Target, sulfite reductase from Alphaproteobacteria: MARPFTPKVITANDLLEGDVIYFKADNSWTRELAQAELIVDEAEAQLRLLEAEKQNISIVGAYLADAKAGENGPEPVHFREDFRRKGPSNYSHGKQEAAAHV

Starting nanobody (VHH), numbered sequentially along the chain: QVQLVESGGGLVQAGASLRLSCAASGSFSSDSVLIMGWYRQAPGKQRELVAAIRIRSGYINYADSVKGRFTISRDRAKNMVYLQMNSLKPEDTAVYYCNFIVLLRGRLIESWGQGTQVTVSS

This is the structural model for those sequences.
Amino acid sequence: MARPFTPKVITANDLLEGDVIYFKADNSWTRELAQAELIVDEAEAQLRLLEAEKQNISIVGAYLADAKAGENGPEPVHFREDFRRKGPSNYSHGKQEAAAHV
Amino acid sequence: QVQLVESGGGLVQAGASLRLSCAASGSFSSDSVLIMGWYRQAPGKQRELVAAIRIRSGYINYADSVKGRFTISRDRAKNMVYLQMNSLKPEDTAVYYCNFIVLLRGRLIESWGQGTQVTVSS
Repeated sequence: MARPFTPKVITANDLLEGDVIYFKADNSWTRELAQAELIVDEAEAQLRLLEAEKQNISIVGAYLADAKAGENGPEPVHFREDFRRKGPSNYSHGKQEAAAHV
Repeated sequence: QVQLVESGGGLVQAGASLRLSCAASGSFSSDSVLIMGWYRQAPGKQRELVAAIRIRSGYINYADSVKGRFTISRDRAKNMVYLQMNSLKPEDTAVYYCNFIVLLRGRLIESWGQGTQVTVSS
């Protein structure tokens, strides 16, 4: 019995701005995890990672990160990915709460 | 290991319809197909995506220039993919290529047909 594949998103950093970005089903990138493609099939994850890596001129370090389905799109499952998503490098659009002085 | 044959091209008037077909054969399981798609190449231009189906997710991608006019569909049991082309324009004139991506023995294998000519006269 093969090990179960857990749902993934593809994430990377923008080459020029350093922002955390996520790969969408239409082959574009977004800063919003909720807009990312959630991949639930291992073979499709292999295909999609290869597709994302073809954009190595504009992005850095694409990889499969665990995610779970949420009401409004993919959500993080690990603290490290949630922290990375909310860090200073990923709030250029005012979407991040991590920059609050609290 | 995957052989693709397109058919259904031809010369038509602007505003007409054509349906392209692509049949796949070879030593592979129909369950191993990940993408079925159509690309086109006009003289002097780069090959461009027209439409593709990601088989396992069901996601379908169309080029903006063909949305609303072209429809991709497939017959999984026969490893066939179709492109219904309605409201054809002279700008659609190109060689149309079938494309499959298949997972064989842990490797992604991309296959192309020889192409079928579509010519749309004004």

None of these binders was made or assayed, and all structures and effects on binding described here are predictions.

In the first round, the binder change R56K in CDR2 was computed to be unfavorable relative to the starting design, which served as the initial reference. R56 had packed against target D41 and formed a salt bridge with it, whereas the lysine variant could not be placed reliably on the target. Because lysine retains the positive charge, the reach or flat guanidinium group of arginine probably mattered as well.

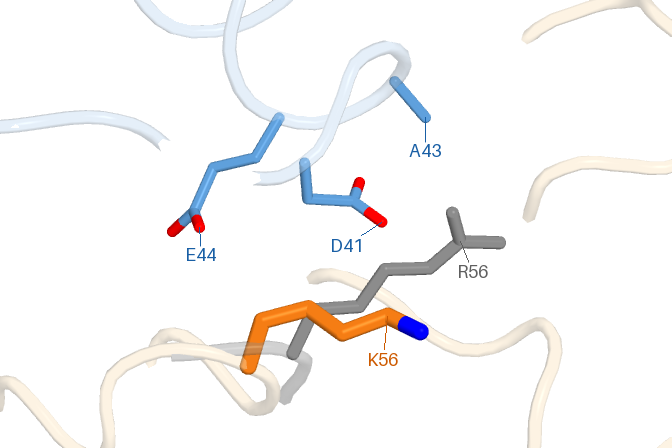
R56K near target D41, A43 and E44, with the old side chain in gray, the new one in orange and target residues in blue. Each close-up shows one of several predicted models, with close polar atoms joined by dashes; the description keeps to bonds found in a majority of the models.

Y59R, also in binder CDR2, had a strongly negative predicted effect. The tyrosine had rested against A25 in a target loop, and with arginine the binding mode became uncertain. A flexible, charged chain may have been a poor substitute for a ring lying against a small nonpolar residue.

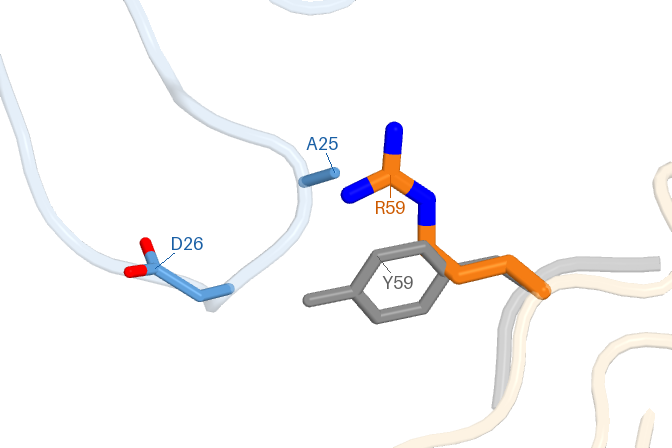
Y59R laid onto the reference pose, with target A25 and D26.

The next round tested R56L, which was computed to be highly unfavorable. Leucine could not form the salt bridge to target D41, and no dependable arrangement of the complex emerged. The penalty exceeded that of lysine, suggesting that charge supplied part of the value of this position and arginine's shape the rest.

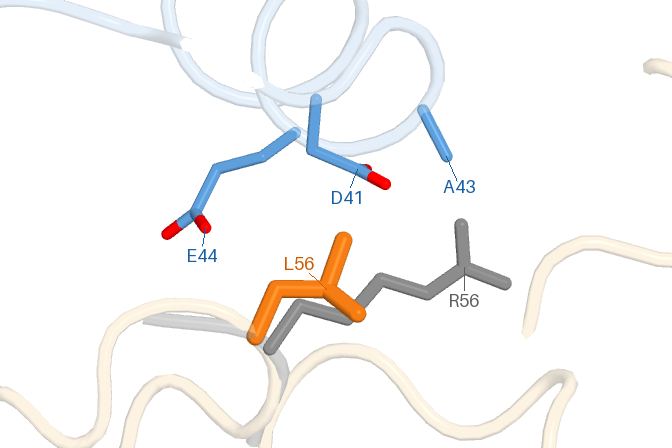
R56L superposed on the reference pose, with target D41, A43 and E44.

For Y59L, the predicted effect was large and negative. The variant had no well-defined position on the target, so nothing could be shown to replace the tyrosine's contact with target A25. Hydrophobicity alone appeared insufficient, perhaps because branched leucine lacks the broad face of a ring.

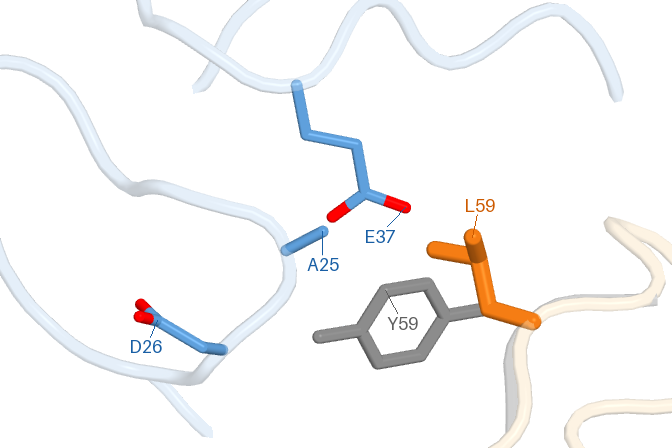
Y59L laid onto the reference pose, with target A25, D26 and E37.

R105S, in binder CDR3, was computed to be favorable and became the new reference. Neither the arginine nor the serine touched the target consistently, so direct contacts did not explain the gain. An indirect effect on the loop's conformation or charge was possible.

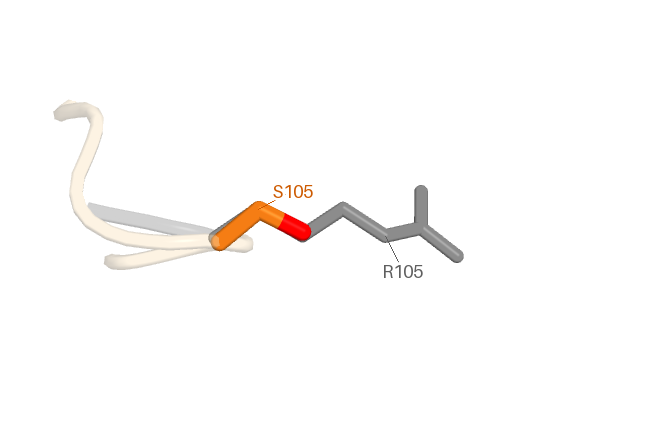
R105S, with no target residue close enough to be drawn.

On this background, the predicted effect of Y59H was negative. In the reference, Y59 lay against both A25 and D26 of the target, while the histidine variant docked ambiguously. It nevertheless cost less than arginine or leucine had, which suggested that a smaller, more polar ring could stand in partly for tyrosine.

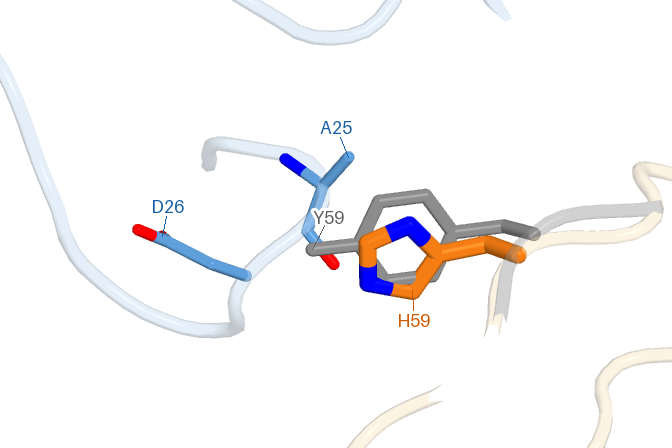
Y59H beside target A25 and D26.

Y59K was computed to be very unfavorable. The packing of tyrosine on target A25 and D26 gave way to a complex of uncertain geometry. Although D26 is acidic, neither lysine nor arginine was tolerated beside it, so the loop seemed to call for a packing surface more than an opposite charge.

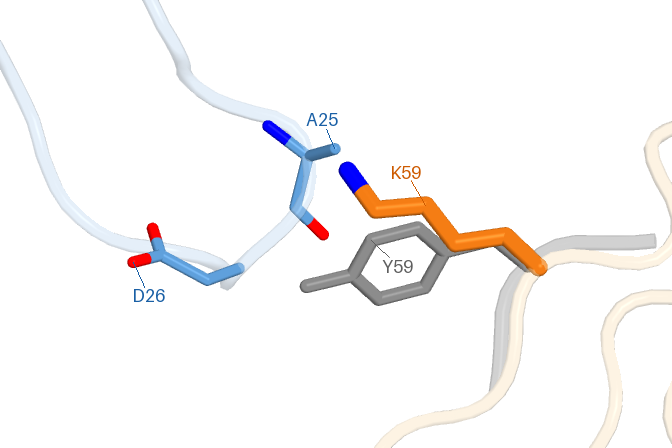
Y59K superposed on the reference pose, with target A25 and D26.

The following round introduced R54K in binder CDR2, with a strongly negative predicted effect. R54 had formed salt bridges with target E37 and E44 and had packed against target R48, despite the like charge. The lysine variant could not be positioned with confidence. Arginine can spread hydrogen bonds across separate carboxylates and stack against another arginine, roles that lysine's compact amine probably could not fill.

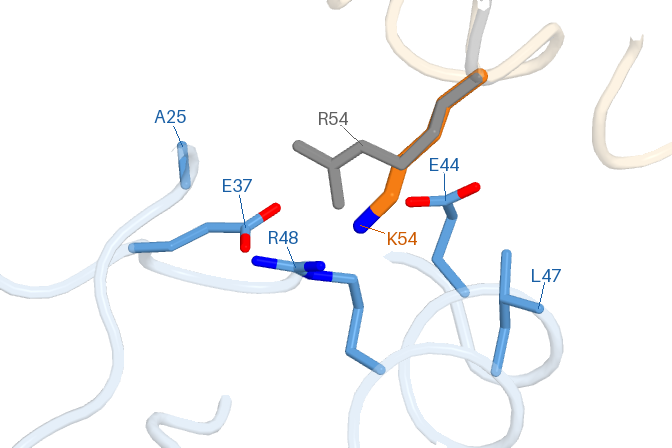
R54K laid onto the reference pose, with target A25, E37, E44, L47 and R48.

R54T was computed to be highly unfavorable, again without a reliable binding mode. Short, neutral threonine could not reproduce the salt bridges to target E37 and E44. Any relief from repulsion by target R48 apparently fell well short of making up for them.

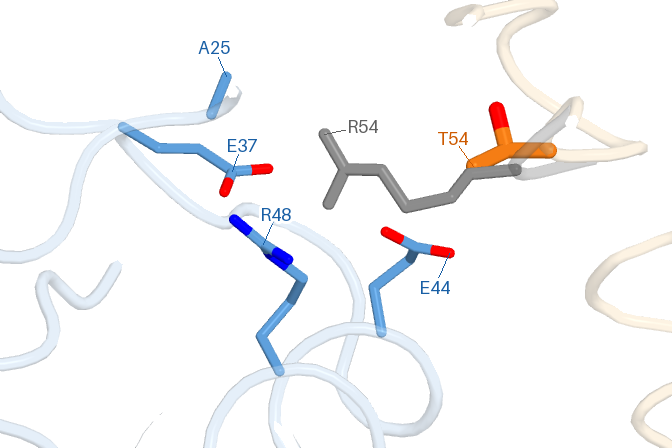
R54T superposed on the reference pose, with target A25, E37, E44 and R48.

With Y59W, the predicted effect was negative. The bulkier indole gave no trustworthy arrangement in place of the tyrosine's packing on target A25 and D26. Tryptophan and histidine were both less damaging than the nonaromatic replacements, consistent with a preference for a ring and a best fit for tyrosine.

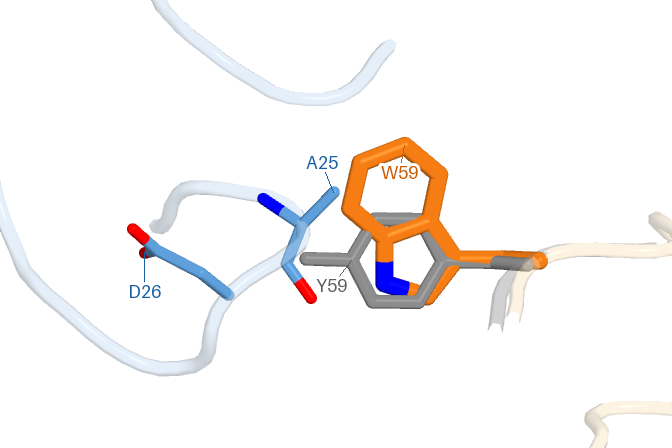
Y59W beside target A25 and D26.

R107E, a charge reversal in binder CDR3, was computed to be favorable and was carried forward with R105S. The arginine had made no persistent contact, and the glutamate only grazed target Q46. Elsewhere, binder I35 lost its packing on target L47. These contacts did not account for the improvement, although both accepted changes so far had removed an arginine with no stable partner from the same loop.

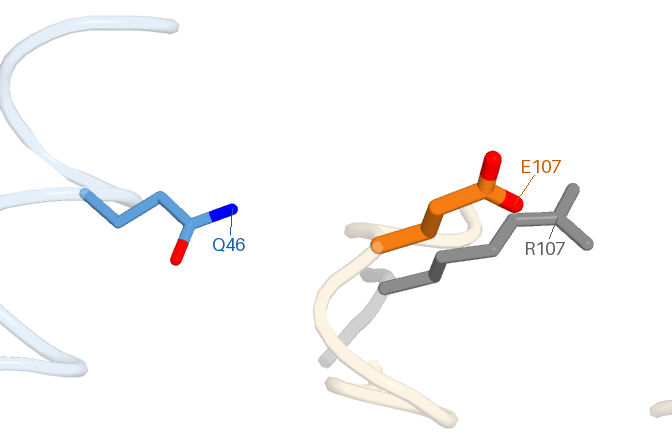
R107E near target Q46.

The change I101L in binder CDR3 had a large negative predicted effect. I101 had packed on L47 in the target helix, but the leucine variant found no well-supported placement. Since these side chains are isomers, the loss pointed to shape. Isoleucine's branch near the backbone may have been needed to fit L47 or to support the base of CDR3.

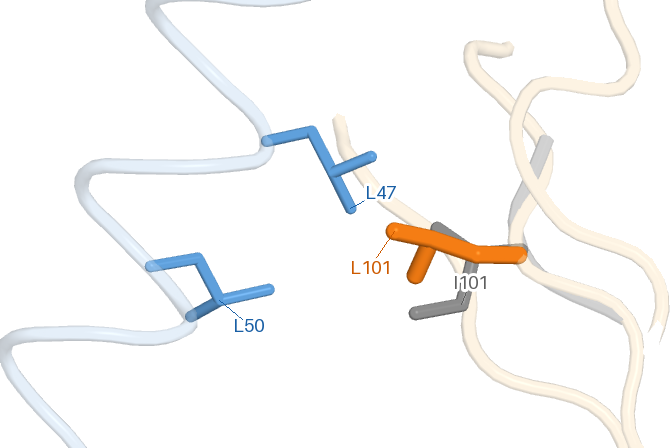
I101L laid onto the reference pose, with target L47 and L50.

For I35K, in binder CDR1, the predicted effect was positive, and this variant became the reference. I35 had by then no steady contact, whereas K35 packed on target L47 and E51 and formed a salt bridge with E51. Lysine plausibly suited the site because its hydrocarbon stem could cover the leucine while its amine reached the glutamate a helical turn away.

Other contacts shifted too. Binder R54 gained packing on target L47 and a hydrogen bond to the backbone of target A25, and binder R56 packed on target D41 in place of E44. A backbone hydrogen bond between binder G106 and target Q46 was lost.

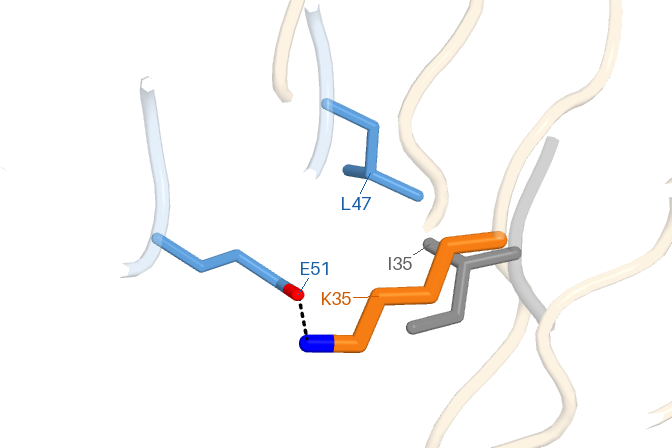
I35K with target L47 and E51.

At the neighboring CDR1 position, L34Q was computed to be strongly unfavorable. L34 had packed against target A43 and L47, while glutamine only brushed A43, E44 and L47. A polar amide was probably a poor match for this nonpolar patch of the helix.

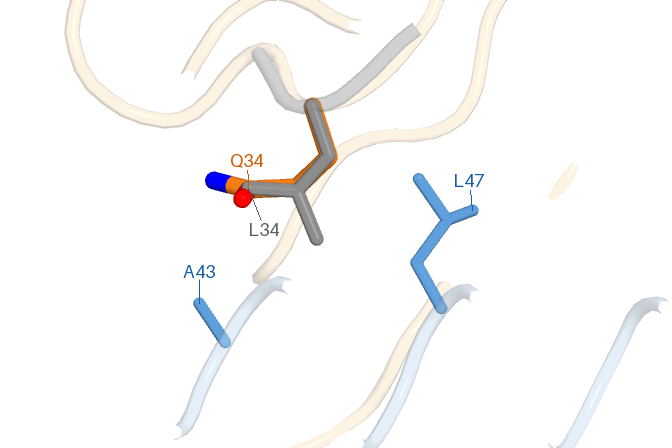
L34Q with target A43 and L47.

L34Y produced a large negative predicted effect. The leucine's contacts with target A43 and L47 were replaced by an ill-defined interface. The aromatic ring may have been too long and rigid for the space, suggesting that size mattered here along with nonpolar character.

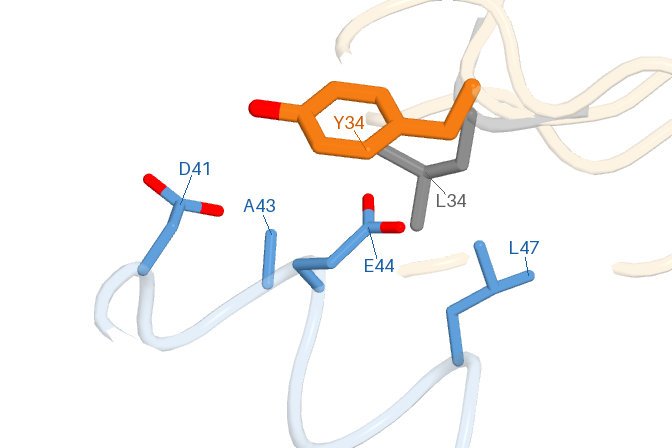
L34Y with target D41, A43, E44 and L47.

The next round examined E110L in binder CDR3, which was computed to be unfavorable. E110 had formed a salt bridge with target K54, a residue that leucine scarcely reached. Binder K35 also stopped packing on target E51. The hydrogen bond from the backbone of binder G106 to target Q46 returned, but apparently did not offset the lost charge pair.

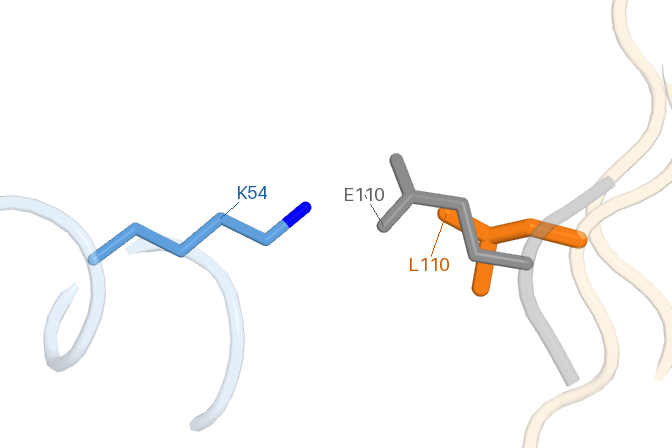
E110L near target K54.

The predicted effect of E110T was negative. Threonine made no lasting contact in place of the salt bridge to target K54. The bond between binder G106 and target Q46 again reappeared, but binder K35 lost its packing on target L47 and E51, as did binder R56 on target D41. With both a nonpolar and a small polar substitute faring worse, the acidic group seemed to be the useful feature.

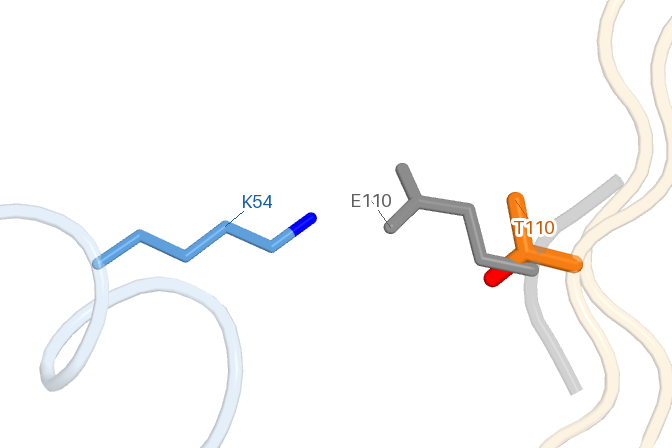
E110T near target K54.

L34P was computed to be highly unfavorable. Proline still packed on target A43 and L47 and added E44, so its own contacts did not explain the penalty. However, packing was lost between binder K35 and target E51, and between binder R56 and target A43. The constrained proline backbone may have distorted CDR1 and displaced nearby side chains.

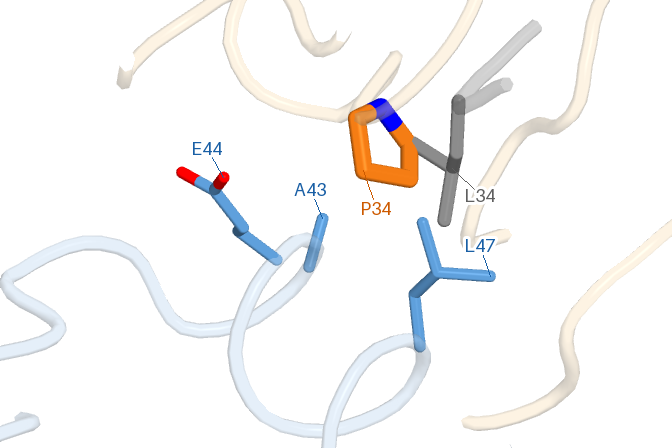
L34P with target A43, E44 and L47.

For I101M, the predicted effect was strongly negative. Methionine kept the contact with target L47, but binder K35 no longer packed on target E51, and binder R54 lost its hydrogen bond to the backbone of target A25. Together with the leucine result, this suggested that isoleucine's particular shape helped to seat the rest of the interface.

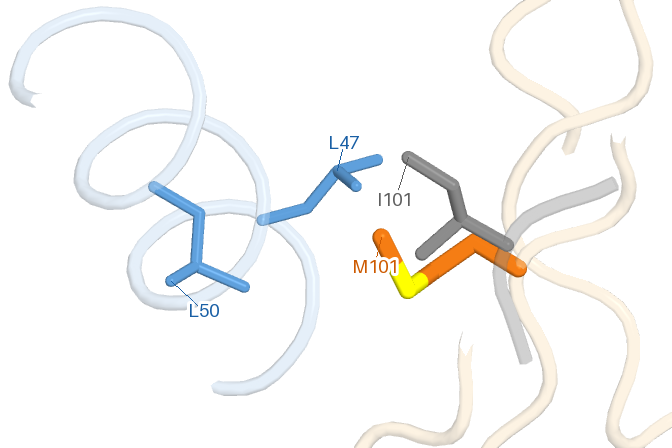
I101M with target L47 and L50.

The best design combined I35K, R105S and R107E. It was computed to be much more favorable than the starting design, and its interface was predicted with confidence.

Final sequence: QVQLVESGGGLVQAGASLRLSCAASGSFSSDSVLKMGWYRQAPGKQRELVAAIRIRSGYINYADSVKGRFTISRDRAKNMVYLQMNSLKPEDTAVYYCNFIVLLSGELIESWGQGTQVTVSS

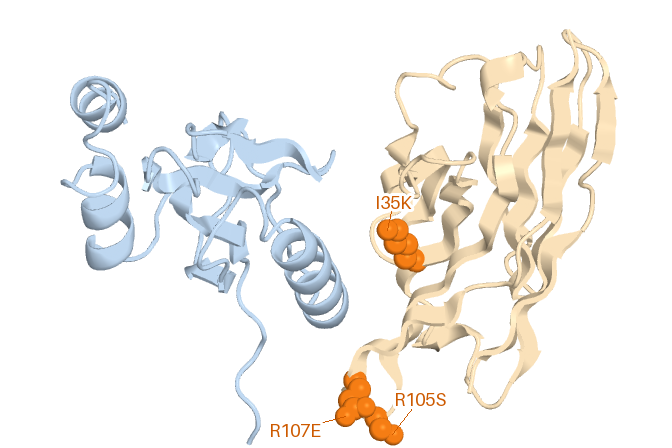
The whole final complex, with the target in pale blue, the binder in pale orange and the side chains that differ from the start as orange spheres.

Overall, the predictions favored a binder that covered the nonpolar face of the target helix and paired with the charges around it. Target L47 was central, contacted by binder L34, K35, R54 and I101. Leucine was preferred at binder position 34, where it also covered target A43, and isoleucine at 101. Binder L103 packed on target A43 and binder L108 on target Q46 and L50, while binder S57 hydrogen-bonded to target E44, although these positions were not varied.

Around this core, the favored charges were arginine at binder position 54 for target E37 and E44, arginine at 56 for target D41, lysine at 35 for target E51, and glutamate at 110 for target K54. Tyrosine was preferred at binder position 59, against target A25 and D26. At binder positions 105 and 107, which made little or no contact, serine and glutamate respectively were favored over arginine, for reasons the contacts left open.

The predictions argued against polar, aromatic or proline replacements of binder L34, nonaromatic residues at 59, and neutral residues at 54, 56 or 110. Even conservative swaps were disfavored, whether lysine for arginine at 54 and 56 or leucine and methionine for isoleucine at 101, so this target appeared to require the matching side-chain shape as well as the matching charge or hydrophobicity.